User: The target is a GNAT family acetyltransferase from Gammaproteobacteria, possibly one domain of it.

Target sequence: MELEIRAAKKSDFGAISEIFDHPTVVAQSSQHPYLGIERISNLLDDKDDSLILLVAELEERIQGYICINLNTKPRAKHVASFGMAIHPNSHGKGIGSILLEETINMADNWLNIIRLELEVYTDNEHGIYLYKKFGFKVEGESKFASFKDGAYAGLYRMARIHPKFHQALRIED

Starting 70-residue minibinder: MEETYQALKSAAKKANPEEKKIIKGLVLGEIEPAEKFLYAKYPLGDISLRPEAAYTYIFVQRLRKLARKL

The two are predicted to dock like this:
């Protein structure tokens, strides 16, 4: 069995939508306020050149995706954000780690990104652990940022700085 | 790039040992120009080129994985 990371294609829309709309993913993902299903549809129709959408495929089935949002503001072209979702039935297979590792490699070496950032709900322990493993650090918290599951939740802002810039910014590895 | 990858993958799946050597050469022949694009292109002030770089990188990685099997 062999996991493949590839560019999303139009025929993937149904599978991506299933993951995007899955109750577990919706409850744990902050990207839905910023990346609606219509933006995914537009990207797959080649209508949005600020997004990169990759899928993880195993045995010809989509297991998860990552959407990289390239900042188009002139003063922030070195910044990108992303959102990632793994089908709940595919958890525990290291797919999130593989998608994130490929994204980091592209950002560092091929996309000219210094700062890679995200937002994650403070109660998403699995996501936070994964991001910290890959060198993301919490930079702040937006308290009471959302209401979900009958309770208020905060959002962490996390970021990773390209390692070649750590000394210039006095960031320890 | 996906159409090219799928054609090479399908041919490799059906190939006998002699044909696999030929297909491996074709796969490596696709890698070379794609890598030249990546290395030549790094002056990356132009955001419109960055998705192409990302997709080309992924294409190269998939081709290298296929070549290792042949």
């Amino acid at each position: 069995m062999e996991l493949e990371i590839r560019a999303a294609k139009k025929s993937d829309f149904g599978a991506i939508s299933e993951i995007f709309d899955h109750p577990t993913v919706v409850a744990q993902s902050s990207q839905h306020p910023y990346l609606g299903i219509e933006r995914i549809s537009n990207l797959l129709d080649d209508k949005d050149d600020s997004l990169i959408l990759l899928v993880a495929e195993l045995e010809e089935r989509i297991q998860g995706y990552i959407c990289i949002n390239l900042n188009t503001k002139p003063r922030a072209k070195h910044v990108a954000s992303f959102g990632m979702a793994i089908h709940p039935n595919s958890h525990g297979k290291g797919i999130g780690s593989i998608l994130l590792e490929e994204t980091i490699n592209m950002a560092d070496n091929w996309l000219n990104i210094i700062r890679l950032e995200l937002e994650v709900y403070t109660d998403n322990e699995h996501g936070i652990y994964l991001y910290k493993k890959f060198g993301f650090k919490v930079e702040g918290e937006s308290k009471f940022a959302s209401f979900k599951d009958g309770a208020y939740a905060g959002l962490y802002r996390m970021a990773r700085i390209h390692p070649k810039f750590h000394q210039a910014l006095r960031i320890e590895d | 790039m996906e159409e090219t990858y799928q054609a090479l993958k399908s041919a490799a799946k059906k190939a006998n040992p002699e044909e696999k050597k030929i297909i491996k050469g074709l796969v490596l022949g696709e890698i070379e120009p794609a890598e030249k694009f990546l290395y030549a292109k790094y002056p990356l002030g132009d955001i419109s080129l960055r998705p192409e770089a990302a997709y080309t990188y992924i294409f190269v990685q998939r081709l290298r994985k296929l070549a290792r099997k042949l």

What is the site like?

Expert: It spans target strands carrying Ile52, Leu54 and Leu70, helical residues including Glu102, Met106 and Trp110, and loops carrying Lys77, Leu111 and Asn112. All structures and outcomes here are computed predictions, untested by experiment.

User: Compare each binder mutant with the parent sequence, the best design so far. Do glutamates in place of Ile47 and Ser48, with glutamine in place of Lys65, leave binding better or worse?

Expert: All three sit in helix 3, with unknown contacts because the starting binder cannot be placed reliably on the target. Predicted binding is about equal. The mutant's placement is also uncertain, and the parent sequence stays.

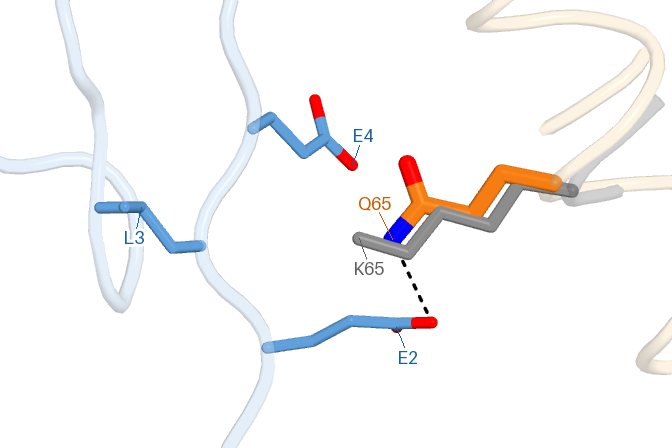
Glutamine (new, orange) in place of binder Lys65 (old, gray), with target Glu2, Leu3 and Glu4 (blue). The close-ups each come from a single predicted structure, whose polar contacts are dashed; the text goes by what most predictions agree on, which may be fewer bonds.

User: What would you expect from tyrosine in place of Leu38, in helix 2, with glutamate in place of Lys65?

Expert: Neither original residue has known contacts. Probably nothing changes in predicted strength. Binder Tyr38 rests against target Trp110 and hydrogen-bonds to its backbone, while Glu65 finds no lasting partner. These contacts bring no evident gain, so neither substitution is kept.

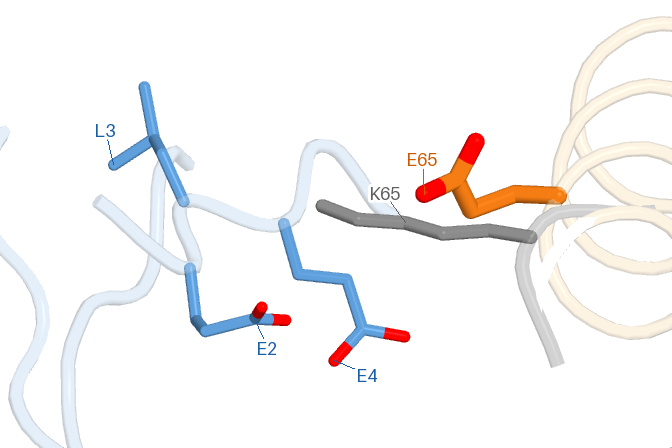
Glutamate in place of binder Lys65, with target Glu2, Leu3 and Glu4.

User: Is binding enhanced by glutamate in place of Tyr55 and methionine in place of Ile58, both in helix 3?

Expert: No, it is predicted to be diminished. Trading an aromatic ring for a charge may remove useful nonpolar surface, but neither version has a dependable pose to confirm that.

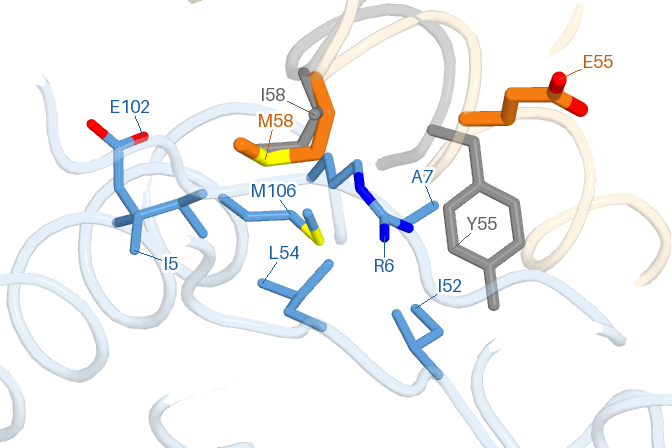
Glutamate and methionine in place of binder Tyr55 and Ile58, with target Ile5, Ala7, Ile52 and Leu54.

User: Do valine in place of Arg50, proline in place of Ala54 and glutamate in place of Tyr57 make a weaker binder?

Expert: Yes, weaker in the prediction. Contacts are unresolved before and after. Proline may disrupt helix 3, where all three sit, though its effect is not isolated.

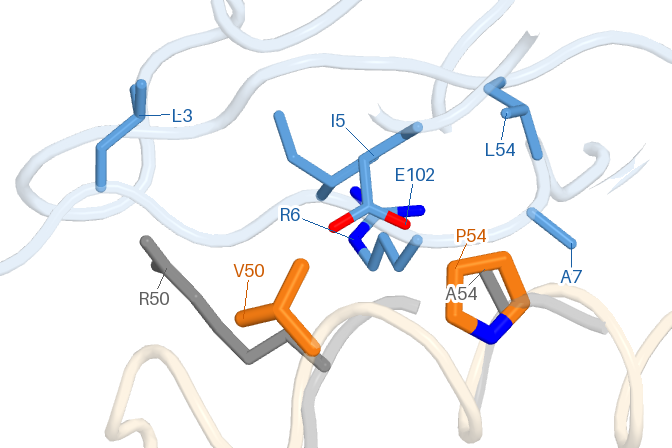
Valine and proline in place of binder Arg50 and Ala54, the old binder overlaid on the new pose, with target Ile5, Leu54 and Glu102.

User: Is methionine in place of Ala54, with leucine in place of Tyr57, deleterious?

Expert: Yes, it is modelled as deleterious. The binder still has no settled position, so contacts cannot explain why. The start remains the parent sequence.

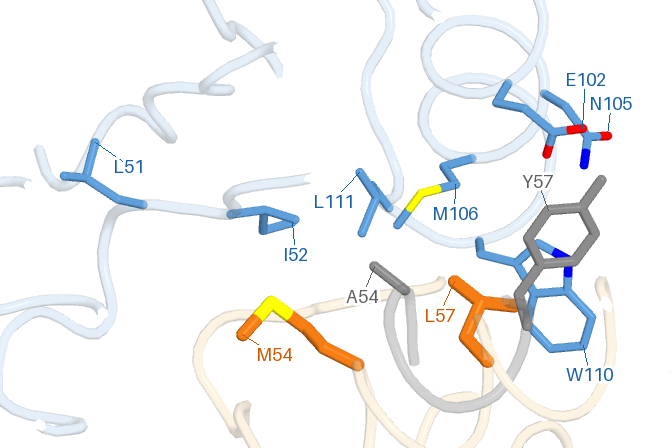
Methionine and leucine in place of binder Ala54 and Tyr57, with target Ile52, Glu102, Met106 and Trp110.

User: Weaker or stronger: aspartate in place of Gly45?

Expert: This loop glycine has no established contacts. Predicted binding is stronger. The binder now takes a defined position, with the Asp45 backbone hydrogen-bonded to target Lys77. Aspartate may restrain the loop or complement the lysine's positive charge. It is carried forward.

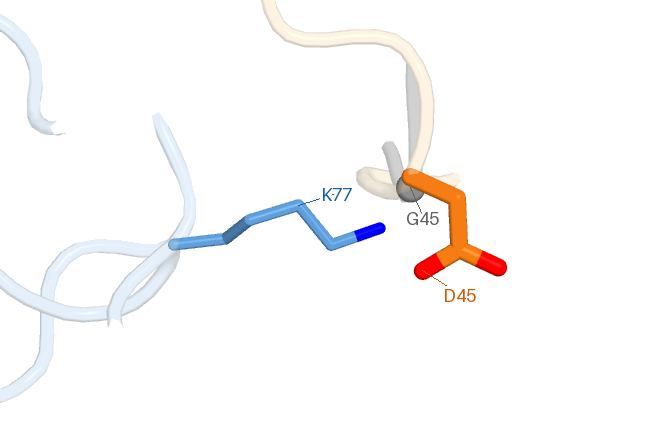
Aspartate in place of binder Gly45, with target Lys77.

User: Tell me whether leucine in place of Ile47, with phenylalanine in place of Ala54, binds better or worse.

Expert: Ile47 lies against target Leu70, Thr72 and Lys77, and Ala54 against target Ile52 and Met106. The prediction is worse, and the defined pose disappears. The ring may overfill alanine's space, although the leucine could also contribute.

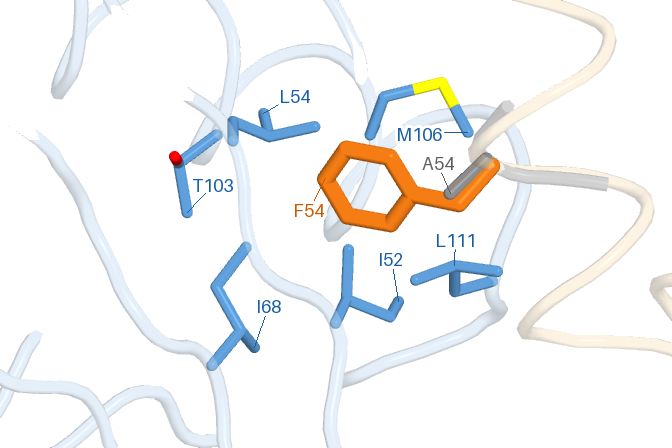
Phenylalanine in place of binder Ala54, with target Ile52, Met106 and Leu111.

User: What would you expect from glutamine in place of Leu44, glutamate in place of Tyr55 and asparagine in place of Lys65?

Expert: Leu44, in helix 2, grazes target Trp110, Leu111 and Asn112. Tyr55 covers target Ala7, Ile52 and Leu54 and hydrogen-bonds to the target backbone at Leu53, as Lys65 does at Leu3. Binding is expected to weaken greatly. No reliable pose remains. Putting a charge on tyrosine's nonpolar patch is a plausible cause, consistent with the earlier Glu55 mutant.

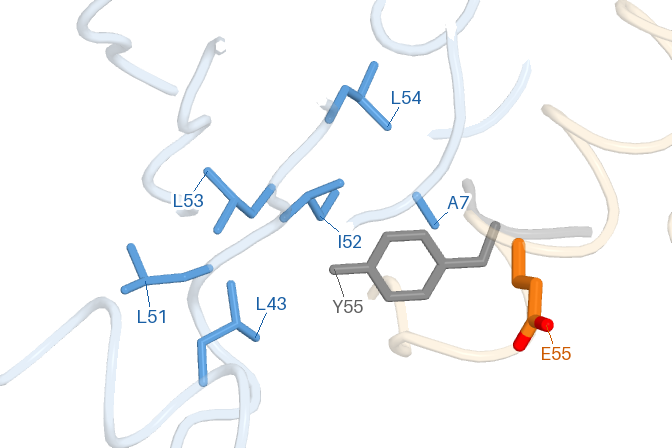
Glutamate in place of binder Tyr55, with target Ala7, Ile52, Leu53 and Leu54.

User: Is binding enhanced by glutamine in place of Glu2, histidine in place of Arg50 and arginine in place of Gln61?

Expert: Binder Glu2, in helix 1, brushes target Arg6 and Lys9, and Gln61 brushes target Glu102. Arg50 presses against target Leu70 and Leu111 and hydrogen-bonds to the target backbone at Lys77 and Leu111. Predicted binding is greatly diminished, and placement becomes uncertain. Arg50 has the most contacts to lose, but any of the substitutions could be responsible.

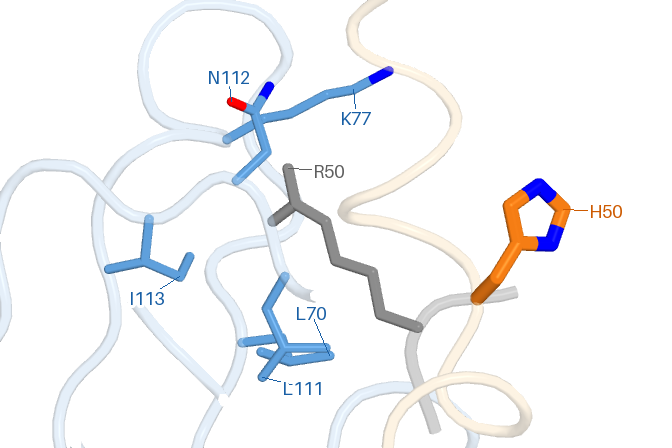
Histidine in place of binder Arg50, with target Leu70, Lys77 and Leu111.

User: Do alanine in place of Lys41 and lysine in place of Tyr42 make a weaker binder?

Expert: In helix 2, Lys41 has no persistent target contact, while Tyr42 leans on target Asn109 and Trp110. The mutant is predicted to be far stronger. Lys42 keeps that packing, hydrogen-bonds to the backbone of target Asn109 and uses its own backbone to bond to target Asn112. Binder Asp45, Arg50 and Ala54 gain packing against target Asn112, Lys77 and Leu111, respectively, while Pro51 leaves target Ile52. Closer seating along these loops may explain the gain. Neither substitution is isolated, and both join the parent sequence.

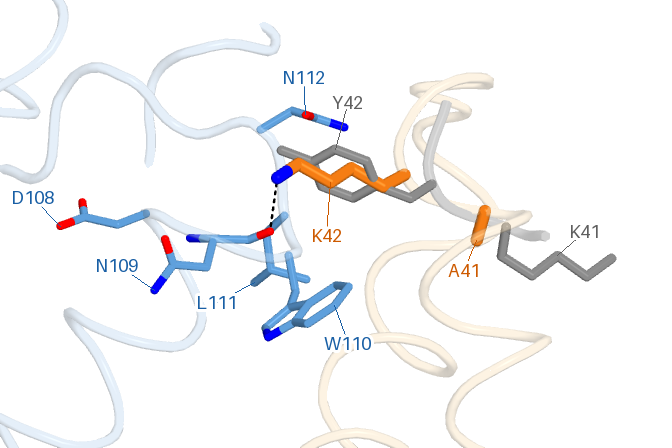
Alanine and lysine in place of binder Lys41 and Tyr42, with target Asn109, Trp110 and Asn112.

User: Is methionine in place of Ile47, with glutamate in place of Ile58, deleterious?

Expert: Ile47 now touches target Thr72 and Lys77, and Ile58 touches target Ile5, Arg6 and Leu54. Yes, the pair is predicted to be deleterious. Met47 retains only target Lys77, which loses its bond to the binder's Asp45 backbone and its packing with Arg50. Glu58 meets target Ile5 and Glu102, where repulsion between the two acids probably contributes.

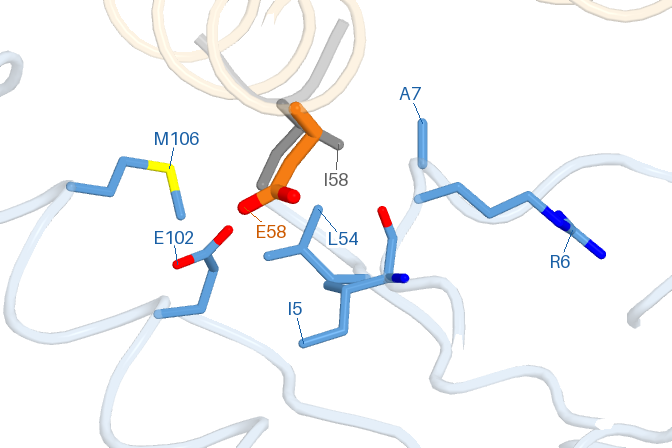
Glutamate in place of binder Ile58, with target Ile5, Arg6, Leu54 and Glu102.

User: Weaker or stronger: glycine in place of Asp45?

Expert: Asp45 now forms a salt bridge and a backbone hydrogen bond with target Lys77, plus a hydrogen bond to target Asn112. The mutant is modelled as far weaker. Glycine only skims Asn112, and binder Lys42 and Arg50 lose packing against target Asn109 and Lys77, respectively. In this setting, aspartate seems to anchor its neighbours too.

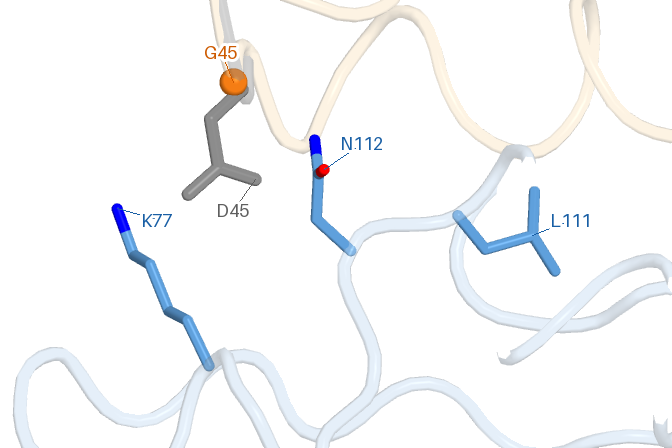
Glycine in place of binder Asp45, with target Lys77, Leu111 and Asn112.

User: Tell me whether glycine in place of Asp45, asparagine in place of Arg50 and serine in place of Ala53 leave binding better or worse.

Expert: Asp45 holds target Lys77 and Asn112, Arg50 engages target Leu70, Lys77 and Leu111, and Ala53, in helix 3, just reaches target Trp110 and Leu111. Computed binding is far worse. Gly45 makes only glancing contact, Asn50 keeps the leucines but loses Lys77, and Ser53 behaves like alanine. A loosened hold on target Lys77 is a likely cause.

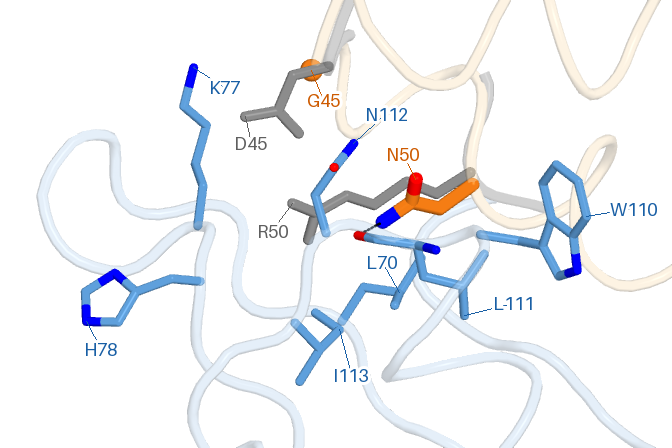
Glycine and asparagine in place of binder Asp45 and Arg50, with target Leu70, Lys77, Leu111 and Asn112.

User: What would you expect phenylalanine in place of Lys65 to do, if anything?

Expert: Lys65 hydrogen-bonds to the backbone of target Leu3. The substitution is expected to weaken binding. Phe65 finds no stable contact, and Arg50 loses its packing against target Lys77. This acidic edge of the target probably offers little to a nonpolar ring.

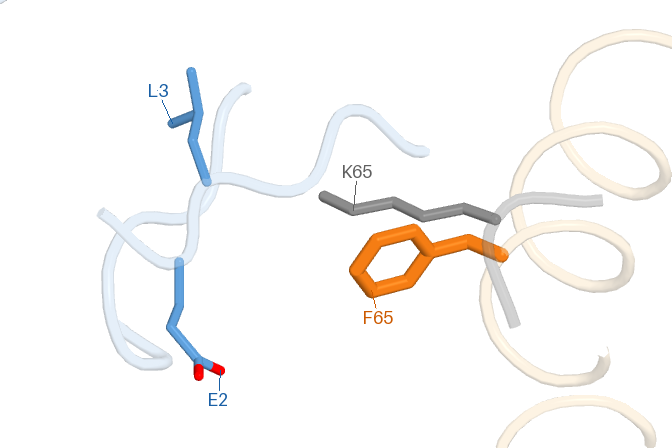
Phenylalanine in place of binder Lys65, with target Glu2 and Leu3.

User: Is binding enhanced by tyrosine in place of Arg50?

Expert: Arg50 contacts target Leu70, Lys77 and Leu111. No, predicted binding is essentially unaltered. Tyrosine loses Lys77 but keeps both leucines and the bond to the Leu111 backbone, while binder Pro51 regains target Ile52. Nonpolar packing may offset the loss. The parent sequence stays.

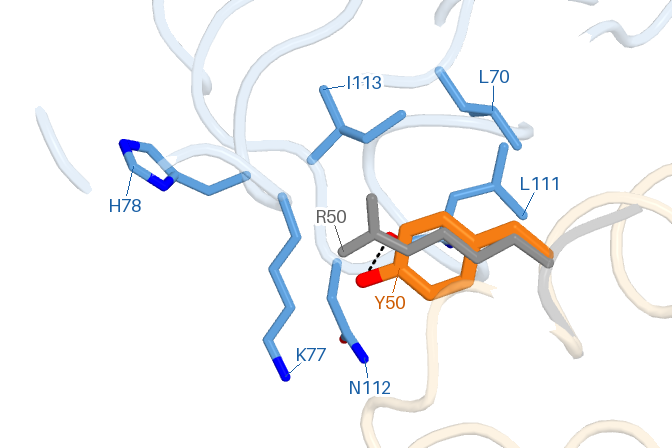
Tyrosine in place of binder Arg50, with target Leu70, Lys77 and Leu111.

User: Does tryptophan in place of Ala54 make a weaker binder?

Expert: Ala54 nestles among target Ile52, Met106 and Leu111. Yes, far weaker by prediction, with no trustworthy pose left. The space probably fits little more than a methyl group, in keeping with the mutants carrying methionine or phenylalanine here.

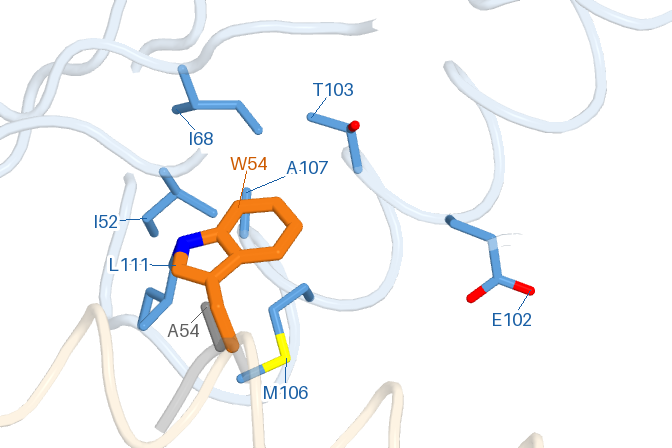
Tryptophan in place of binder Ala54, with target Ile52, Met106 and Leu111.

User: Are alanine in place of Pro43, glycine in place of Asp45 and valine in place of Arg50 together deleterious?

Expert: Pro43, in helix 2, has no lasting target contact. Asp45 bonds to target Lys77 and Asn112, and Arg50 meets target Leu70, Lys77 and Leu111. No, the combination is predicted to be advantageous. Val50 packs against both leucines, Gly45 keeps the backbone bond to Lys77, and Ala43 has no steady partner. Binder Lys42 loses target Trp110, and Lys65 its bond to target Leu3.

The contacts alone do not explain the gain. Since Gly45 by itself is costly, alanine, valine or both may let the loop settle differently. All three are carried forward.

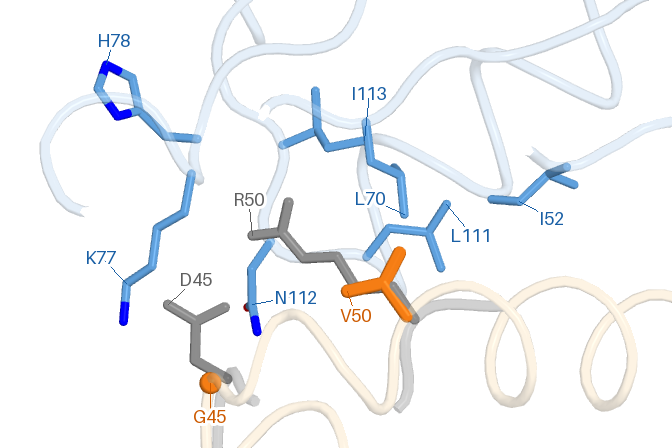
Glycine and valine in place of binder Asp45 and Arg50, with target Leu70, Lys77 and Leu111.

User: Weaker or stronger: methionine in place of Tyr55?

Expert: Tyr55 spans target Ala7, Ile52 and Leu54 and bonds to the backbone of target Leu53. Predicted binding is weaker. Methionine retains only Ala7, although binder Lys65 recovers its bond to target Leu3. Nonpolar character alone apparently cannot replace tyrosine's broad ring and hydroxyl.

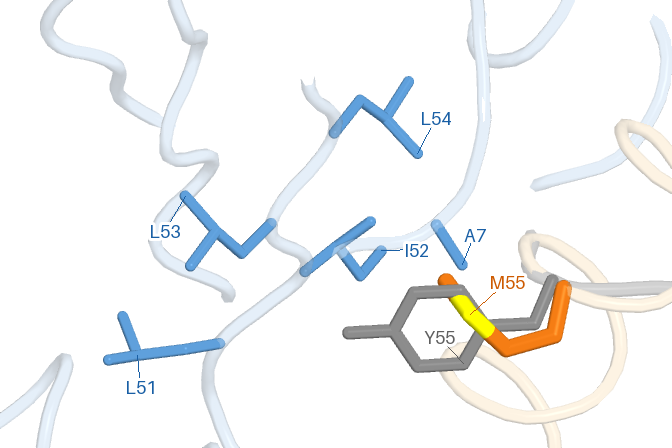
Methionine in place of binder Tyr55, with target Ala7, Ile52, Leu53 and Leu54.

User: Which design is best overall?

Expert: The one with alanine in place of Lys41, lysine in place of Tyr42, alanine in place of Pro43 and valine in place of Arg50, with position 45 back at glycine. Its predicted binding is far better than the start's, and its interface is confidently modelled.

Its sequence: MEETYQALKSAAKKANPEEKKIIKGLVLGEIEPAEKFLYAAKALGDISLVPEAAYTYIFVQRLRKLARKL

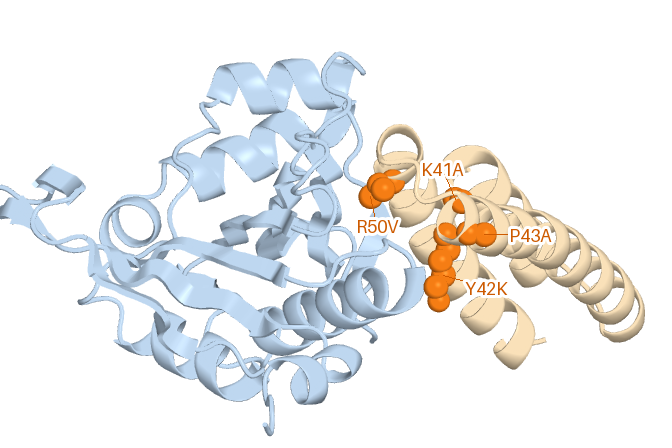
The final complex, target pale blue and binder pale orange, with side chains that differ from the start as orange spheres.

User: What does this target want from a binder?

Expert: The predictions favor a closely fitted, largely nonpolar face on helix 3. Binder position 50 should pack against target Leu70 and Leu111, as valine does, and position 54 should stay as small as alanine. Tyrosine suits 55, covering the target's strands and bonding to their backbone. Ile58 supplies nonpolar contact with target Ile5, Leu54 and Met106, while Tyr57 hydrogen-bonds to target Glu102, though neither is varied alone.

Around that core, the favored design rests Leu38 and Tyr39 on target Trp110, bonds Lys42 to target Asn109 and Asn112, and pairs Arg62 and Lys65 with target Glu4 and Glu2, respectively. The backbone at binder position 45 should reach target Lys77, with aspartate preferred alongside Pro43 and Arg50, and glycine workable alongside Ala43 and Val50.

The predictions disfavor bulk at 54, methionine at 55 and phenylalanine at 65. Judging from combined substitutions only, they also discourage proline at 54 and glutamate at 55 or 58.